The starting design is a 91-residue, three-helix minibinder that rests its second helix against a DUF995 domain-containing protein from Paraburkholderia.

Target sequence: MANPIAQSNAPHPGSGRPLPLTRDQLIALMPGATMLRTNTAGALREWVNVPNGTLTVYWGGGGFAQSHSASGKWSVTNDGRFCLQIDWEDKPENWCRFLESTSKKGTYQPIPDIADDKWTPPTDQTDWRPLTIRH

Starting binder sequence: DIIAELEELFKGMSGQSVSRQIELENIVDYAVFAYRSGNLAGIDRVIARTEELIAEVSKEPPTEANRSFKRILERALRILREARREVARSQ

Modelled complex:
Amino acid sequence: MANPIAQSNAPHPGSGRPLPLTRDQLIALMPGATMLRTNTAGALREWVNVPNGTLTVYWGGGGFAQSHSASGKWSVTNDGRFCLQIDWEDKPENWCRFLESTSKKGTYQPIPDIADDKWTPPTDQTDWRPLTIRH
Amino acid sequence: DIIAELEELFKGMSGQSVSRQIELENIVDYAVFAYRSGNLAGIDRVIARTEELIAEVSKEPPTEANRSFKRILERALRILREARREVARSQ
Repeated sequence: MANPIAQSNAPHPGSGRPLPLTRDQLIALMPGATMLRTNTAGALREWVNVPNGTLTVYWGGGGFAQSHSASGKWSVTNDGRFCLQIDWEDKPENWCRFLESTSKKGTYQPIPDIADDKWTPPTDQTDWRPLTIRH
Repeated sequence: DIIAELEELFKGMSGQSVSRQIELENIVDYAVFAYRSGNLAGIDRVIARTEELIAEVSKEPPTEANRSFKRILERALRILREARREVARSQ
């Protein structure tokens, strides 16, 4: 059985949980990166982080008949969070996350609520799903 | 099967706004994770969020899109309550 330790934000004292990527590691990783995530219904969400700080996003497949795309912005905060804003037609989507490495190359676990008491994500556990990041 | 029932909720969403599709995506993904983990508090959090959305859409005009979304959320709530009973029984 695969050990999904890297997929959990639940308290696992002494579990050997990897440290989040640093700001410098994110700045090296994110420009030009394609980030991918598939939900439980098989719908793909794909973000392309243009080096100038803009992004495009595609969302489709799975149980949805339609695909969607939008533009937005991404950034890396001084304390090492990856942030984005997506300008969906009806309502913007905003989030910031720390990313942890996993045992699977190119796959990272988003972590909410690590160090910013002024920021609370809407549903902290929807970030359990790892991101695949490639160039 | 609880997970299959949750995943079927997406089939009714093609006429809904992107933000509503994202809200359901978040509900389903969080629910599947909480259910597989036996996490009662997590299931209760998803139930509360679903109830919030039902309350919100109930204040909107009763258009076909709003009625349809409300029906999907009500079905989600029934599935979540069944998931909760199952997890509670196994604790």

All structures are computed, and every effect on binding is a prediction from the modelled interface, not a measurement.

On binder helix 2, Val18, Gln21 and Ile22 pack into an aromatic patch formed by the target's Trp59, Phe64, His68 and Trp88. Binder Glu25 hydrogen-bonds to target Asn39 and forms a salt bridge with target Arg45, while binder Asp29 and Val32 meet target Thr40. The binder's Ser17 and Ser19 hydrogen-bond to target Asp90. From helix 1, Glu7, Phe10 and Met13 lean on the target loops around Thr40 and Phe64. This design is the first lead.

## Variant 1: V18F/R45V

The predicted effect of V18F/R45V on binding is unfavorable. Binder Val18 sits against target Trp59, His68 and Trp88, whereas binder Arg45, on helix 3, has no stable partner. The variant cannot be placed reliably. Phenylalanine may be too bulky for the valine's site, though the two swaps are not separated.

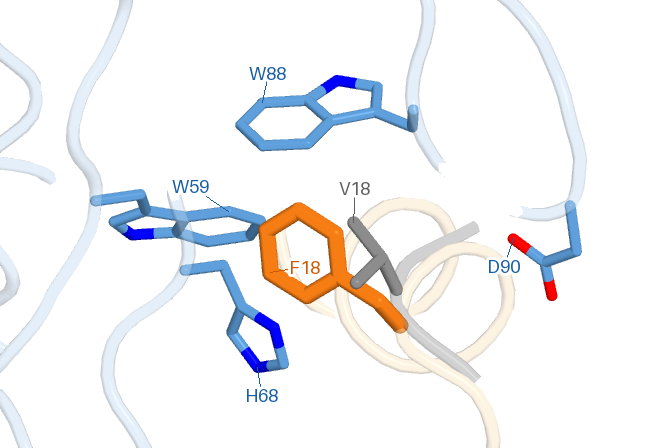
V18F beside target Trp59, His68, Trp88 and Asp90, with the old side chain gray, the new one orange and target residues blue. Only one of the repeated predictions is pictured each time, with dashes for its possible hydrogen bonds; only those that persist from model to model count as bonds in the text.

## Variant 2: F10L/Y30S

F10L/Y30S is predicted to perform on par with the current lead, which stays. On helix 1, Phe10 packs against target Ala41, Gly63 and Phe64, while leucine only grazes Thr40 and Ala41. On helix 2, Tyr30 has no settled contact, and serine just reaches target Asp127. The binder shifts, which may offset the lost packing.

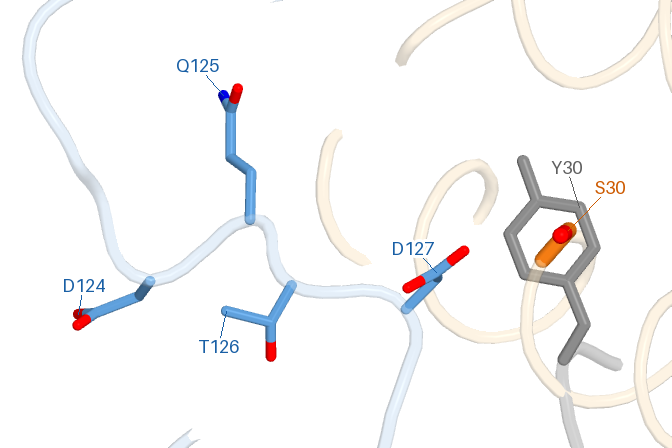
Y30S near the target stretch from Asp124 to Asp127.

## Variant 3: E7N/D29P

With E7N/D29P in place, modelled engagement of the target is worse than with the current lead. Binder Glu7 rests on target Thr40, and binder Asp29 hydrogen-bonds to that threonine's side chain and backbone. No dependable pose emerges. Proline cannot make those bonds and tends to distort helices, a plausible cause, although E7N may contribute.

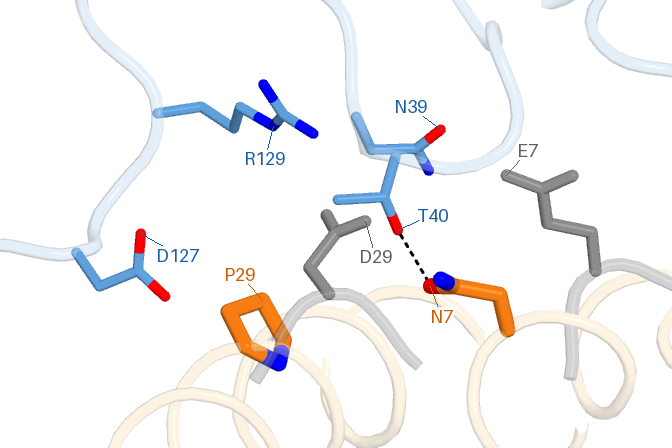
D29P and E7N with target Asn39, Thr40, Asp127 and Arg129.

## Variant 4: V18W/E25V

V18W/E25V has an unfavorable computed effect on binding. It puts a very large side chain where binder Val18 meets the aromatic patch, and removes the carboxylate linking binder Glu25 to target Asn39 and Arg45. The variant's placement is uncertain, and crowding, lost polar bonds or both could be responsible.

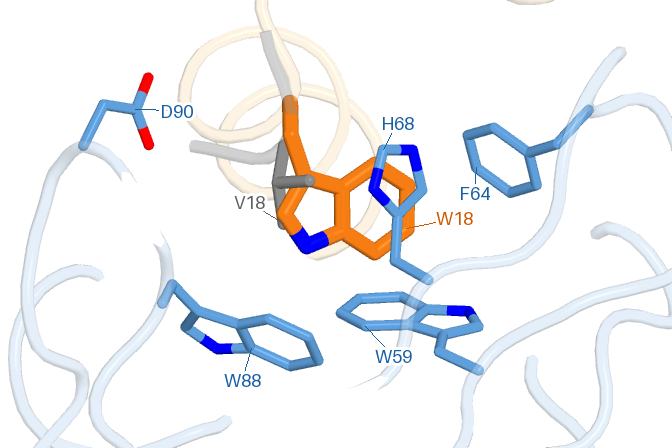
V18W among target Trp59, Phe64, His68, Trp88 and Asp90.

## Variant 5: E25R/F33L

Against the target, E25R/F33L is predicted to perform far worse than the current lead. Binder Phe33, late in helix 2, has no consistent contact here, but binder Glu25 pairs with target Arg45. Reversing that charge probably turns attraction into repulsion. Without a trustworthy pose or either swap tested alone, this remains an inference.

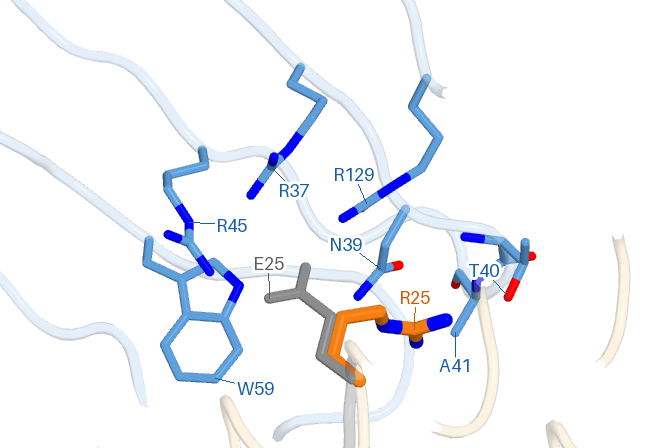
E25R laid onto the lead's pose, near target Arg37, Asn39, Arg45, Trp59 and Arg129.

## Variant 6: S14E

With S14E, the binder is expected to engage the target about as well as the current lead does. Ser14, in the loop after helix 1, brushes target Ala65, and the longer glutamate packs against it. Binder Ser17 and Tyr30 also gain packing with target Asp90 and Pro122, respectively. These additions bring no clear benefit, and the swap is not kept.

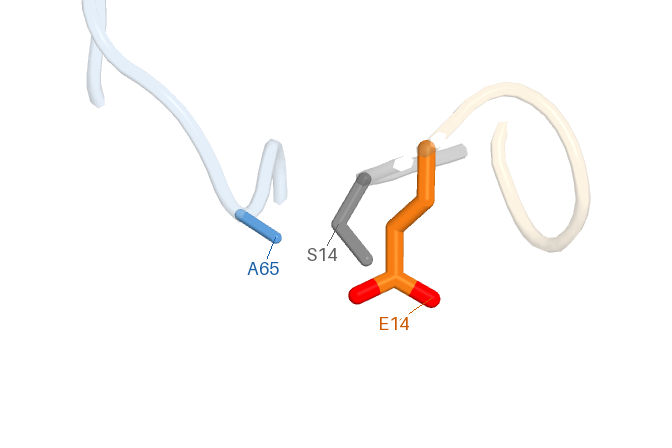
S14E next to target Ala65.

## Variant 7: V18H/E25Y

The predicted effect of V18H/E25Y on binding is strongly unfavorable. Histidine brings a larger, polar ring to binder Val18's place in the aromatic patch, and tyrosine cannot reproduce binder Glu25's salt bridge to target Arg45. Either could disrupt the seating of helix 2, but the pose is too uncertain to show how.

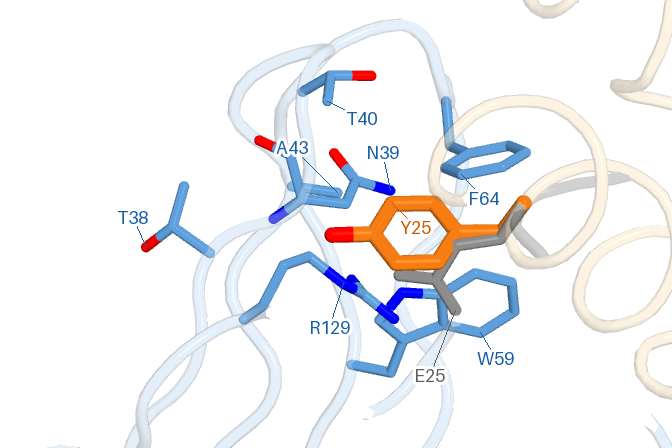
E25Y superimposed on the lead's pose, with target Asn39, Thr40, Trp59, Phe64 and Arg129.

## Variant 8: K11Q

K11Q performs level with the current lead in the prediction and is not carried forward. Lys11, on helix 1, only skims target Gly63, and glutamine finds no lasting partner. Elsewhere, binder Ser17 and Tyr30 gain packing while Glu7 and Gln21 lose some. The lysine appears to contribute little.

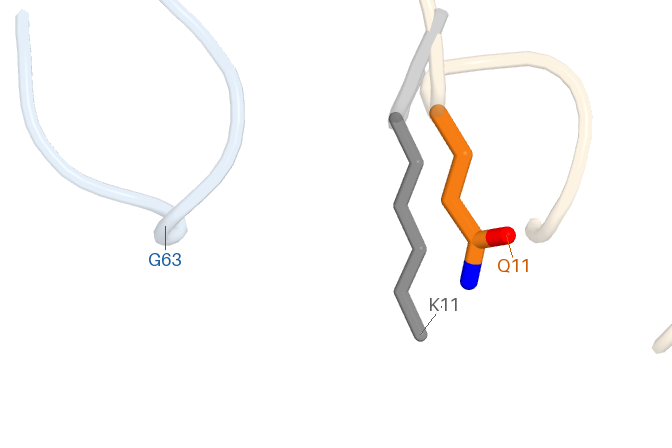
K11Q next to target Gly63.

## Variant 9: V18N

With V18N in place, the target is predicted to be engaged less well than by the current lead. Asparagine is close to valine in size but polar, and the binder no longer docks convincingly. This lone swap suggests that target Trp59, His68 and Trp88 prefer a nonpolar partner, since burying an amide without satisfying its hydrogen bonds is costly.

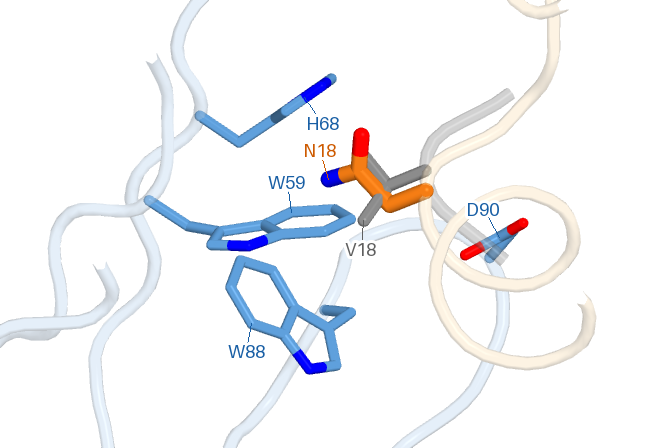
V18N facing target Trp59, His68, Trp88 and Asp90.

## Variant 10: V18A/R45A

The computed effect of V18A/R45A on binding is roughly neutral, so the lead stands. Binder Ala18 keeps contact with target His68 and Trp88 but loses Trp59, and binder Ala45 picks up target Pro121. The binder repositions, with its Lys11 replacing Gln21 against target Phe64. A smaller nonpolar residue seems tolerable at position 18, at least in this pairing.

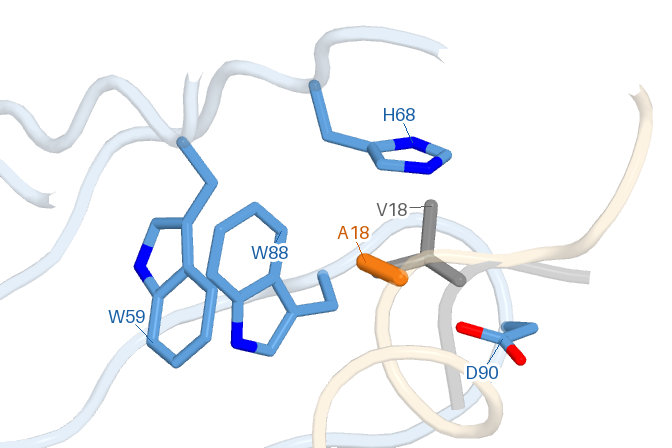
V18A facing target Trp59, His68, Trp88 and Asp90.

## Variant 11: Q21I/D29G

Q21I/D29G is expected to perform worse against the target than the current lead. Binder Gln21 lies against target Trp59 and Phe64, and binder Asp29 bonds to target Thr40. Glycine removes that bonding side chain and may loosen helix 2, while branched isoleucine may fit poorly. The variant has no reliable pose, and neither swap can be singled out.

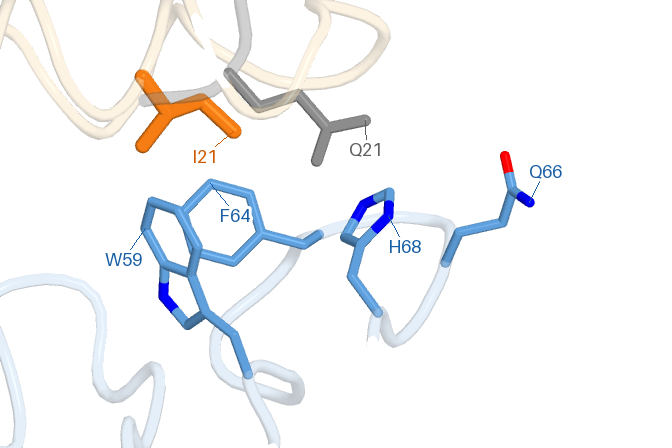
Q21I with target Trp59, Phe64, Gln66 and His68.

## Variant 12: N26L

With N26L in place, modelled engagement is better than with the current lead. Asn26, on helix 2, makes no persistent contact, whereas leucine packs against target Trp119. Binder Tyr30 also settles onto target Pro122. The gain plausibly comes from extending nonpolar contact to this tryptophan- and proline-bearing stretch. This variant becomes the lead.

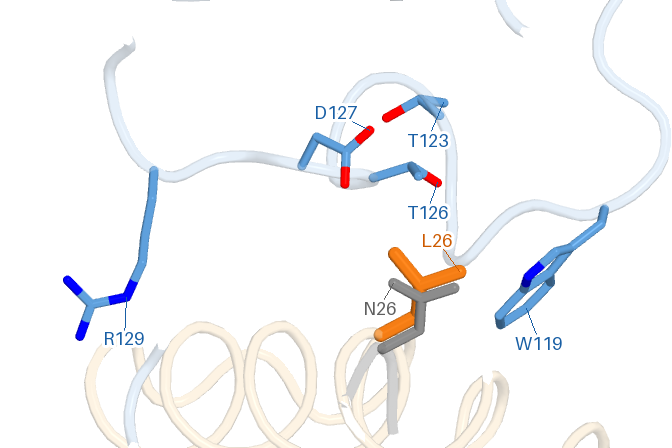
N26L near target Trp119, Thr123, Thr126, Asp127 and Arg129.

## Variant 13: E7V/R45W

E7V/R45W has a strongly favorable predicted effect on binding. Binder Val7 keeps the glutamate's contact with target Thr40 and adds Ala41. In the current lead, binder Arg45 lies along target Trp119, Pro121 and Pro122 and bonds to the Thr120 backbone. Tryptophan keeps only the prolines, whose rings generally pack well against an aromatic face.

Binder Glu25 also gains a hydrogen bond to target Trp59 and a salt bridge to Arg129, while binder Gln21 leaves target Phe64. The credit cannot be divided, and both swaps enter the lead.

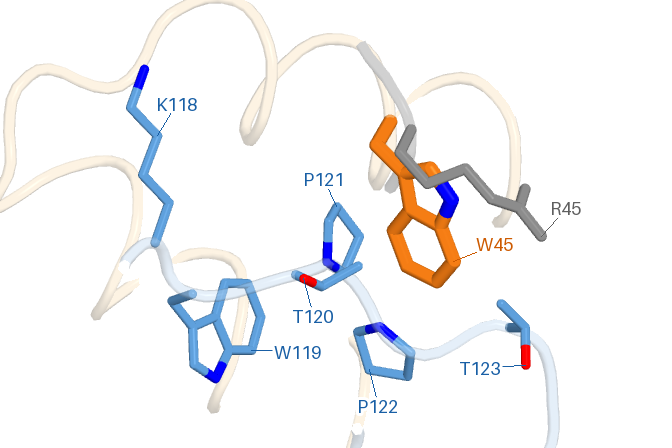
Binder R45W along target Lys118 to Thr123, including Pro121 and Pro122.

## Variant 14: E25D/L26M

Against the target, E25D/L26M is computed to perform far worse than the current lead. Binder Glu25 now bridges target Arg37, Arg45 and Arg129 and hydrogen-bonds to Asn39 and Trp59. The shorter aspartate loses the Arg129 bridge and the Trp59 bond. Binder Met26 packs against target Trp119, whereas Leu26 by now only brushes Trp128 and Arg129. Lost reach at position 25 is a likely explanation, though methionine may share the blame.

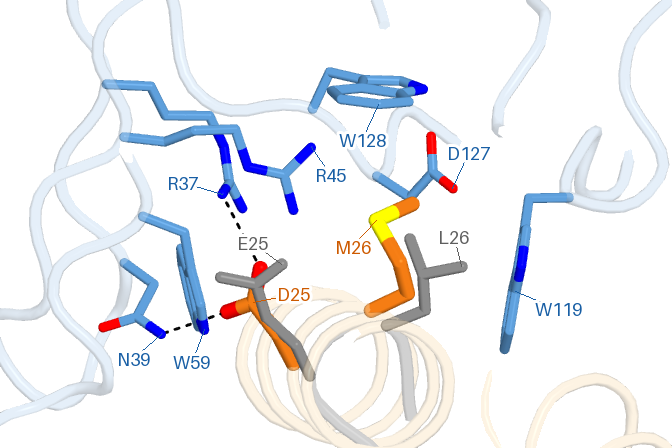
E25D and L26M with target Arg37, Asn39, Arg45, Trp59, Trp119 and Trp128.

## Variant 15: F33Q

With F33Q, predicted engagement falls below that of the current lead. Binder Phe33 now rests on target Trp128. Glutamine keeps the contact, but an amide probably suits that ring less well. Binder Glu25 also loses its bridge to target Arg129, and new packing of binder Val28 against target Thr40 does not appear to compensate.

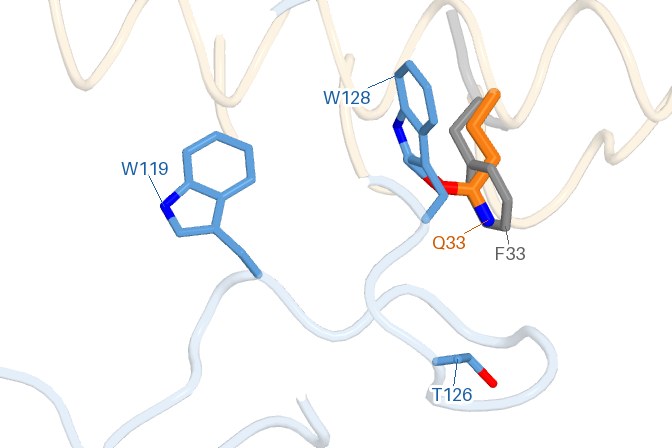
F33Q beside target Trp119, Thr126 and Trp128.

## Variant 16: S14F/S19Q

The modelled effect of S14F/S19Q on binding is favorable. Binder Phe14 packs against target Gln66, which serine hardly reaches. Binder Gln19 keeps the backbone hydrogen bond to target Asp90 but gives up serine's side-chain bond and its contact with Lys91.

Binder Gln21 regains target Phe64 but loses a bond to His68, binder Ile22 leaves target Trp88, and binder Glu25 loses target Arg45. With these losses, the contacts do not readily explain the gain. Both swaps join the lead.

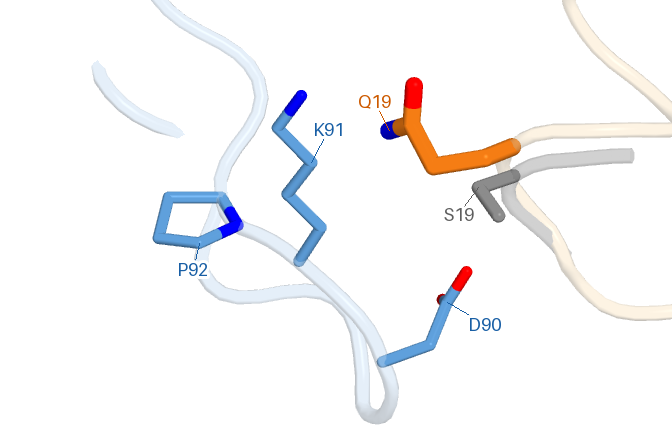
S19Q beside target Asp90, Lys91 and Pro92.

## Variant 17: V18N/Y30L

V18N/Y30L is predicted to perform far worse than the current lead. Binder Val18 still occupies the aromatic patch, and binder Tyr30 now lies against target Pro121, Pro122 and Trp128. The variant finds no credible pose. V18N alone is already unfavorable in the starting design, so the cost of losing the tyrosine ring is unclear.

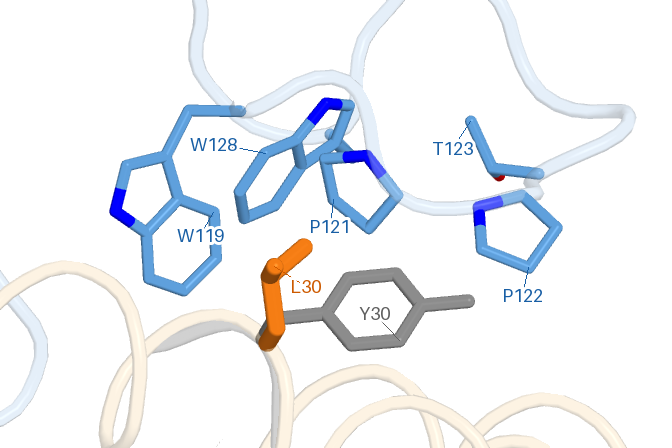
Y30L overlaid on the lead's pose, near target Trp119, Pro121, Pro122 and Trp128.

## Variant 18: V28R/N39I

With V28R/N39I in place, the target is expected to be engaged far less well than by the current lead. Neither binder Val28, on helix 2, nor binder Asn39, in the following loop, holds a regular target contact, and the variant cannot be positioned with confidence. The contacts leave this result unexplained.

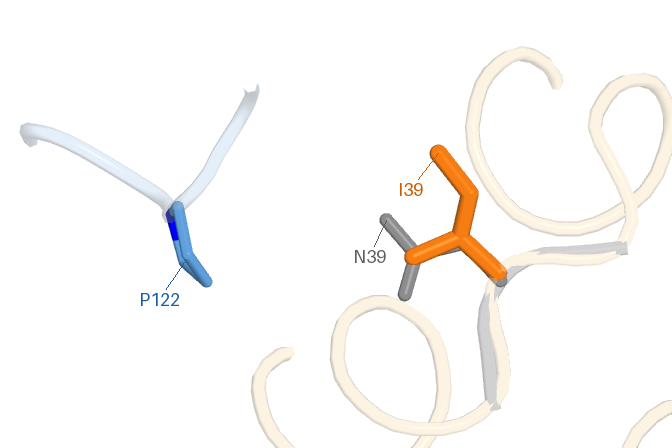
Binder N39I laid onto the lead's pose, with target Pro122.

## The resulting design

The best design is variant 16, which carries E7V/S14F/S19Q/N26L/R45W. Its interface is modelled confidently, and it is predicted to bind far better than the start.

Final binder sequence: DIIAELVELFKGMFGQSVQRQIELELIVDYAVFAYRSGNLAGIDWVIARTEELIAEVSKEPPTEANRSFKRILERALRILREARREVARSQ

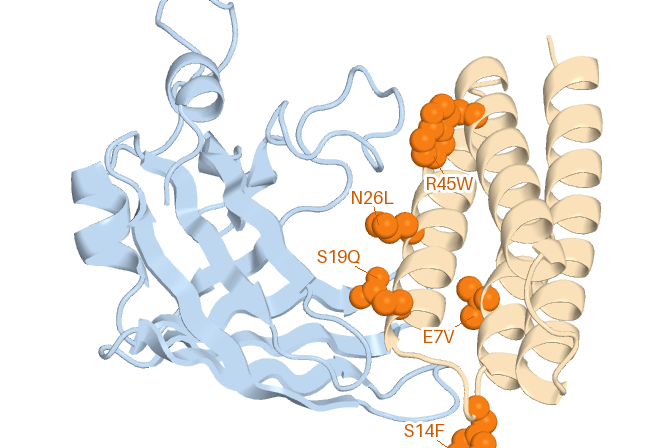
The whole final complex, with the target pale blue, the binder pale orange and side chains that differ from the start as orange spheres.

## What the target wants

The predictions favor an interface centered on binder helix 2. Position 18 suits a small nonpolar side chain against target Trp59, His68 and Trp88. Position 25 suits glutamate, which has the charge and reach for target Asn39, Trp59 and the nearby arginines, and position 29 suits aspartate bonded to target Thr40. Every variant replacing either acid fares worse, though each also carries another swap.

Around this center, the predictions favor nonpolar and aromatic residues, with leucine at binder position 26 and phenylalanine at 33 supported by single swaps. The best design also sets binder Tyr30 and Trp45 against target Pro121 and Pro122, Val7 against target Thr40 and Ala41, and Phe14 against target Gln66, although their separate contributions are unknown.

On the binder, the predictions argue against bulky or polar residues at 18, a shorter, neutral or positive side chain at 25, proline or glycine at 29, glutamine at 33, and the V28R/N39I pair.